A nanobody against a DUF1491 family protein

The nanobody covers a surface of its target, a DUF1491 family protein, where beta strands meet neighbouring helices and loops. The strands present valine and leucine side chains alongside glutamates, while the helices add both nonpolar and polar groups. All structures here are computed, and every statement about binding is a prediction drawn from a modelled interface rather than a measurement.

Target sequence: MRLTSDLWVSAYLRRRNSAGKPSVLVRRGAKEAGAIFVRVDRLDGTHDLYEPASQLSYSEDNSRQGDRLFRRCLEAVSTFDIMDRLEKEAKFDSDFWVVETECADAGHDLMLADD

Starting nanobody sequence: EVQLVESGGGVVQPGGSLRLSCAASGFLLSVLSSYWYRQAAGIERELIASINSRGAGEYVKSVKGRFTISRDNSENTMYLQMNSLRAEDTGLYYCAKVLGLGAGGRPTEDLGKPYWGQGTLVTVSS

At the outset, the binder's CDR1 loop lies against target P22, V24 and E102. CDR2 forms hydrogen bonds to target H47, T79 and E102, CDR3 reaches target L13, N17, V24 and L25, and the framework covers target F80 and M83. Each mutant carries one edit to the binder and is compared with the parent sequence, meaning the best design so far.

The first mutant carries L111->S in CDR3, where the leucine rests on target L25. It seems that this edit, placed in the parent sequence, is favorable to predicted binding. Serine still touches L25, and the backbone of binder G104 gains a hydrogen bond to target R14. A smaller, polar residue may let the loop settle more comfortably. S111 is carried forward.

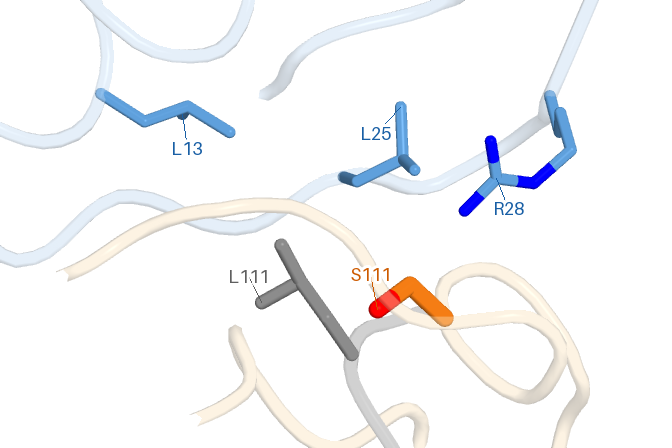
L111->S near target L13, L25 and R28, with the old side chain in gray, the new one in orange and target residues in blue. Each close-up shows one of several predicted models, with close polar atoms joined by dashes; only those that persist from model to model count as bonds in the text.

The edit L32->K replaces a CDR1 leucine that nestles among target P22, S23, V24 and E102. Set against the parent sequence, this mutant is predicted to be a weaker binder. Lysine forms a salt bridge with E102, but the nanobody shifts and binder S53 loses its hydrogen bond to that glutamate. The new charge pair apparently does not repay the lost packing and hydrogen bonding.

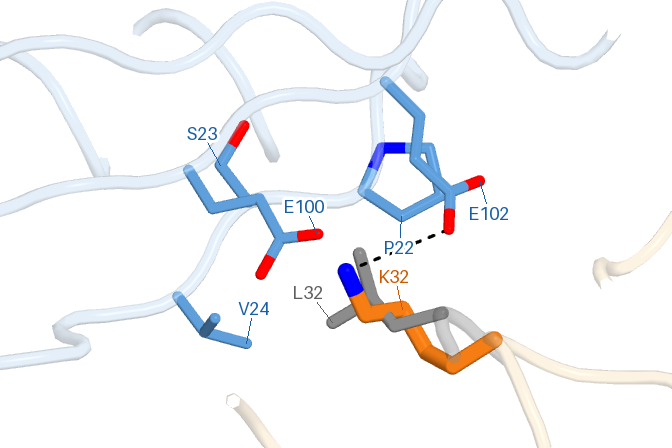
L32->K beside target P22, S23, V24, E100 and E102.

At the same position, L32->V offers that patch a shorter nonpolar side chain. For modelled binding, the edit is very harmful. Valine reaches only target V24, and CDR3 loses contacts with target S10 and R14. Nonpolar character alone seems insufficient without the reach of leucine.

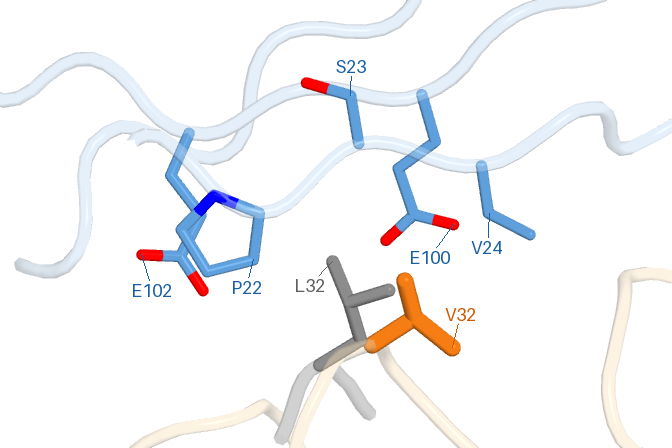
L32->V with target P22, S23, V24, E100 and E102.

In CDR2, S50->D changes a serine that only grazes target T79. This mutant is expected to bind more loosely than the parent sequence. Aspartate makes glancing contact with target T79 and F80, and binder E58 gains a hydrogen bond to T79, but CDR3 loses contacts with target S10 and R14. A likely cost is a partly buried charge with no complementary partner.

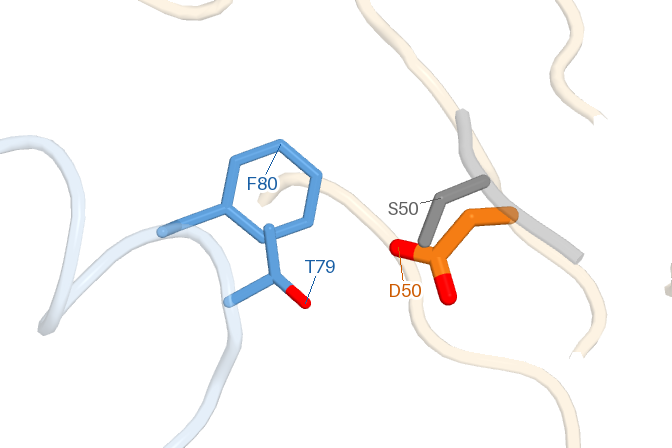
S50->D next to target T79 and F80.

The edit S53->Q lengthens the CDR2 residue that forms a hydrogen bond with target E102. Under this edit, predicted binding is far worse. The mutant cannot be placed reliably on the target, so its contacts are unknown. Glutamine can also donate a hydrogen bond, which suggests that the difficulty is its length.

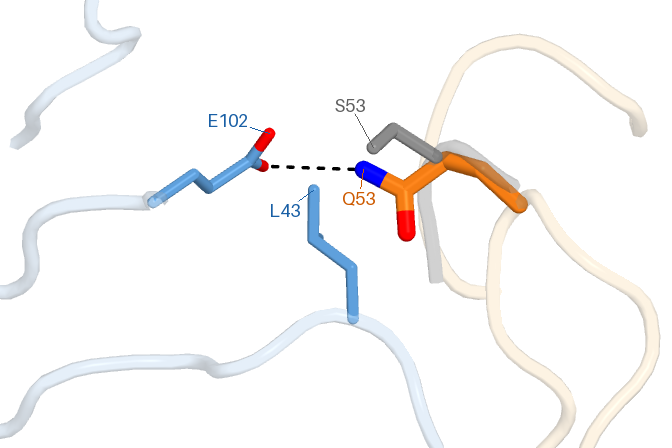
S53->Q near target L43 and E102.

Next door, N52->D alters an asparagine that brushes target D41, L43 and G45. Computed affinity is severely compromised, and no dependable arrangement of the complex emerges. Because aspartate has nearly the shape of asparagine, repulsion from target D41 is a plausible cause.

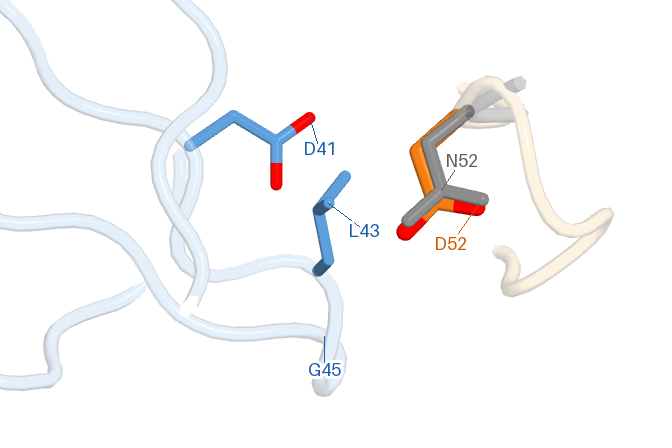
N52->D facing target D41, L43 and G45.

With L32->T, a small polar residue replaces the leucine that spans target P22, S23, V24 and E102. The edit appears strongly unfavorable to predicted binding, and the nanobody's position becomes uncertain. Threonine and valine are both short and branched at the beta carbon, and both fare worse than lysine, so length and shape probably matter here.

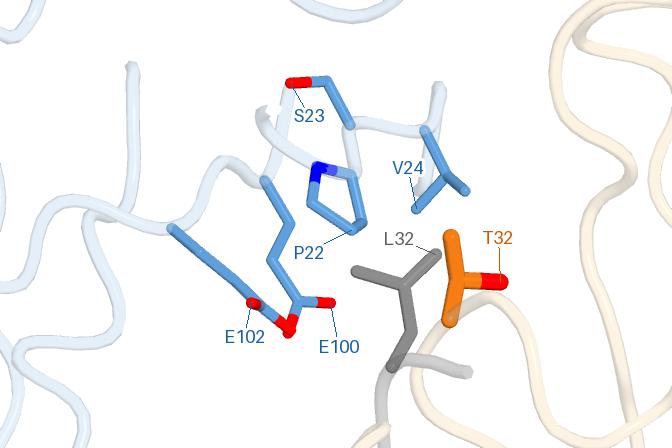
L32->T alongside target P22, S23, V24, E100 and E102.

In CDR3, L99->Y enlarges a residue that only skims target V24 and L25. Compared with the parent sequence, the mutant is a weaker binder in the model. Tyrosine remains just as marginal, while the nanobody shifts, drawing binder L32 away from target S23 and E102 and binder L101 away from target L13. The ring may disturb the loop without adding useful contact.

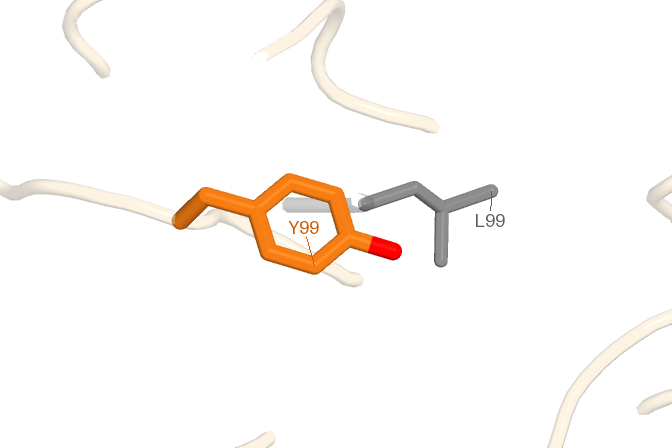
L99->Y, with the old binder laid onto the new pose and no target residue close enough to draw.

The edit V31->A trims a CDR1 valine in light contact with target P22. For predicted binding, it is highly damaging. Alanine keeps no consistent contact with the target. So small a loss does not explain so large an effect, although valine may help to shape the loop that presents binder L32.

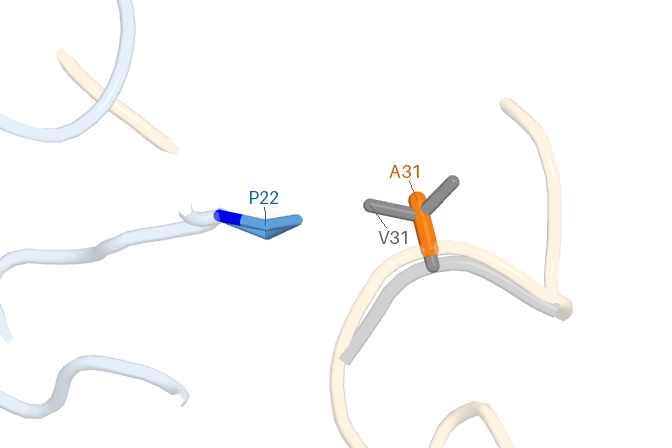
V31->A beside target P22.

The edit R54->L removes the charge from a CDR2 residue that leans on target L43. In predicted binding, this mutant is probably indistinguishable from the parent sequence. Leucine rests on L43 too, suggesting that arginine contributes mainly through its hydrocarbon stem. The parent sequence keeps R54.

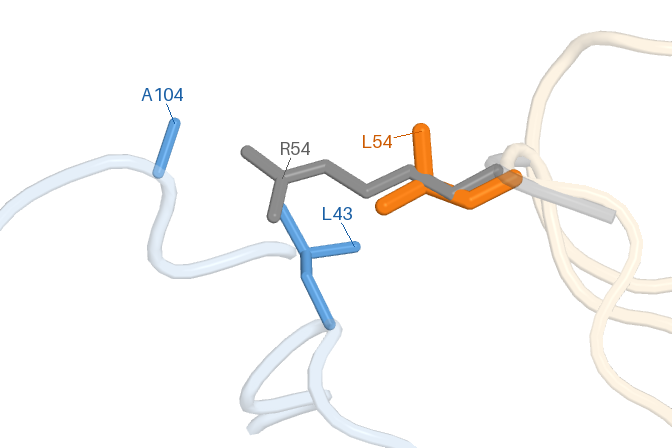
R54->L near target L43 and A104.

With S53->D, an acid replaces the serine that is hydrogen bonded to target E102. Modelled binding becomes much worse, and the complex has no trustworthy geometry. Aspartate presumably sets one negative charge against another while removing the hydroxyl donor.

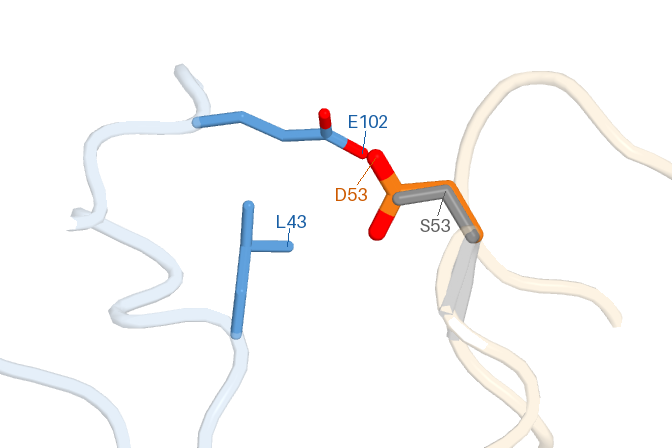
S53->D near target L43 and E102, with the mutant laid onto the earlier design's pose.

The edit S53->R exchanges the same serine, the partner of target E102, for a positive residue. Predicted affinity is greatly reduced. Arginine does form a salt bridge with E102, but the nanobody moves and binder L32 comes off target P22, S23 and V24, a loss that new contacts elsewhere do not offset. Together, the glutamine, aspartate and arginine mutants suggest that this site needs a small hydrogen bond donor.

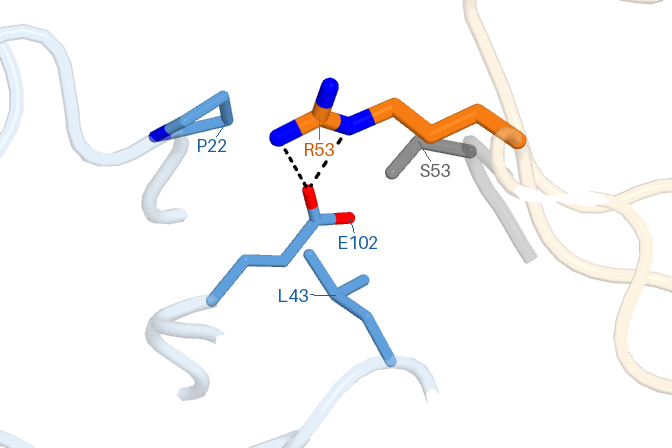
S53->R with target P22, L43 and E102.

The edit E58->D shortens a CDR2 glutamate that lies against target T79 and forms hydrogen bonds to its backbone and to target H47. Placed in the parent sequence, it seems unfavorable to computed binding. Aspartate keeps the backbone bond and touches target S78, T79 and F80, but loses H47. The nanobody shifts, and binder L32 and L101 give up contacts. Glutamate's extra methylene probably lets it bridge H47 and T79 without displacing the other loops.

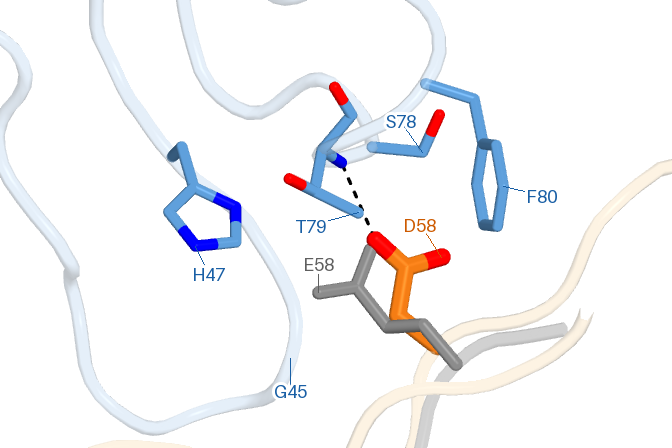
E58->D among target G45, H47, S78, T79 and F80.

In CDR3, P107->L replaces a proline that sits on target S10 and L25. Set against the parent sequence, this mutant is predicted to be a stronger binder. Leucine preserves those contacts and extends to target W97, while binder V98 settles onto target V24. The longer nonpolar side chain likely fills the space between helix and strands more fully. L107 joins S111 in the parent sequence.

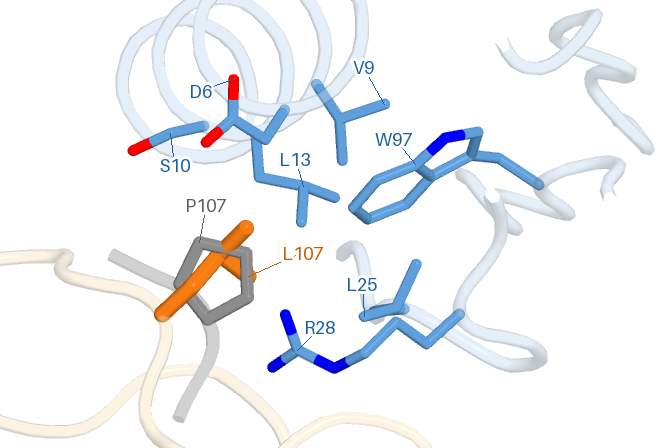
P107->L surrounded by target D6, V9, S10, L13, L25, R28 and W97.

The adjacent edit R106->W changes an arginine that lies close to the like charge of target R14. For predicted binding, it is essentially inconsequential. Tryptophan lies against R14, and binder L101 also gains contact with that residue. The contacts do not explain why relieving the apparent repulsion brings no net benefit. R106 stays.

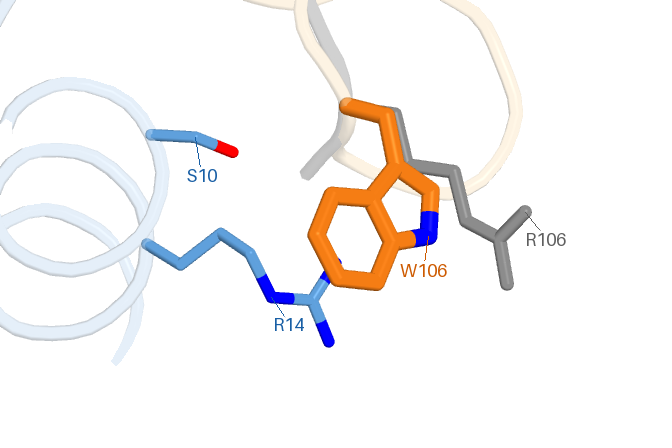
R106->W near target S10 and R14.

The edit V98->Y puts an aromatic ring in place of the CDR3 valine that touches target V24. This mutant is expected to bind more tightly than the parent sequence. Tyrosine covers both V24 and V26 of the target, and binder G112 gains a hydrogen bond from its backbone to that of target L25. Binder V31 and L101 also close onto target P22 and R14, respectively. The broad ring probably suits the exposed strand face and helps seat the loop beside it. Y98 is carried forward.

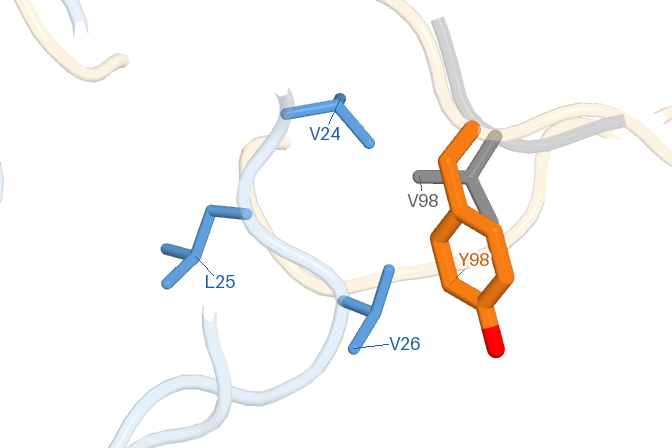
V98->Y against target V24, L25 and V26.

In CDR1, Y35->H replaces a tyrosine that forms a hydrogen bond with target E100. Under this edit, modelled binding is about the same. Histidine makes no lasting contact with the target, so the original bond seems to add little, perhaps because water serves the glutamate equally well. The parent sequence retains Y35.

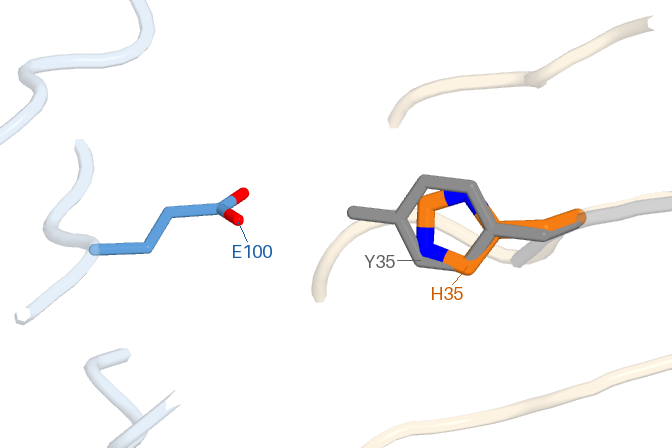
Y35->H beside target E100.

The best design of the series combines V98->Y/P107->L/L111->S. Its predicted binding is far better than that of the starting nanobody, and its interface is modelled with confidence.

Final nanobody sequence: EVQLVESGGGVVQPGGSLRLSCAASGFLLSVLSSYWYRQAAGIERELIASINSRGAGEYVKSVKGRFTISRDNSENTMYLQMNSLRAEDTGLYYCAKYLGLGAGGRLTEDSGKPYWGQGTLVTVSS

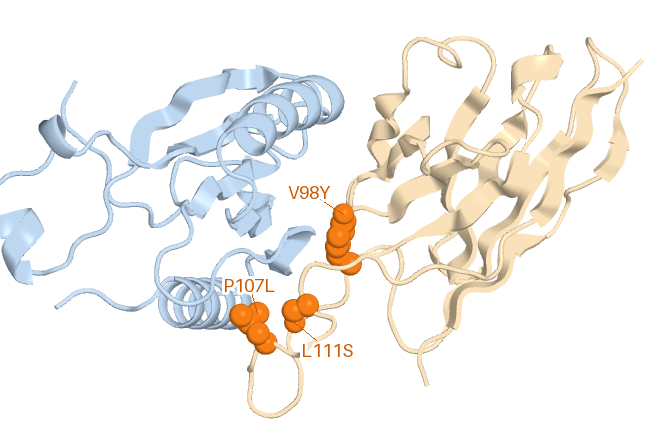
The whole final complex, with the target in pale blue, the binder in pale orange and the side chains that differ from the start as orange spheres.

Against this target, the predictions favor close nonpolar coverage of the strand bearing V24, L25 and V26. On the binder, that means a broad tyrosine at 98, a leucine at 107 that reaches target W97, and a leucine at 32, with valine kept beside it at 31. Position 111 does better with a small serine than with leucine. The favored polar anchors are closely matched in length: a short serine at 53 for target E102, and a full glutamate at 58 for target H47 and T79. Binder L47 and V60 cover target F80, and binder L101 meets target L13 and R14, though no mutant tests these positions.

Binder positions 35, 54 and 106 each tolerate the one alternative tried. The predictions argue against acids at 50, 52 and 53, shorter residues at 31, 32 and 58, longer ones at 53, and tyrosine at 99. They also disfavor a salt bridge to target E102 from position 32 or 53, which in these models comes at the expense of the packing around it.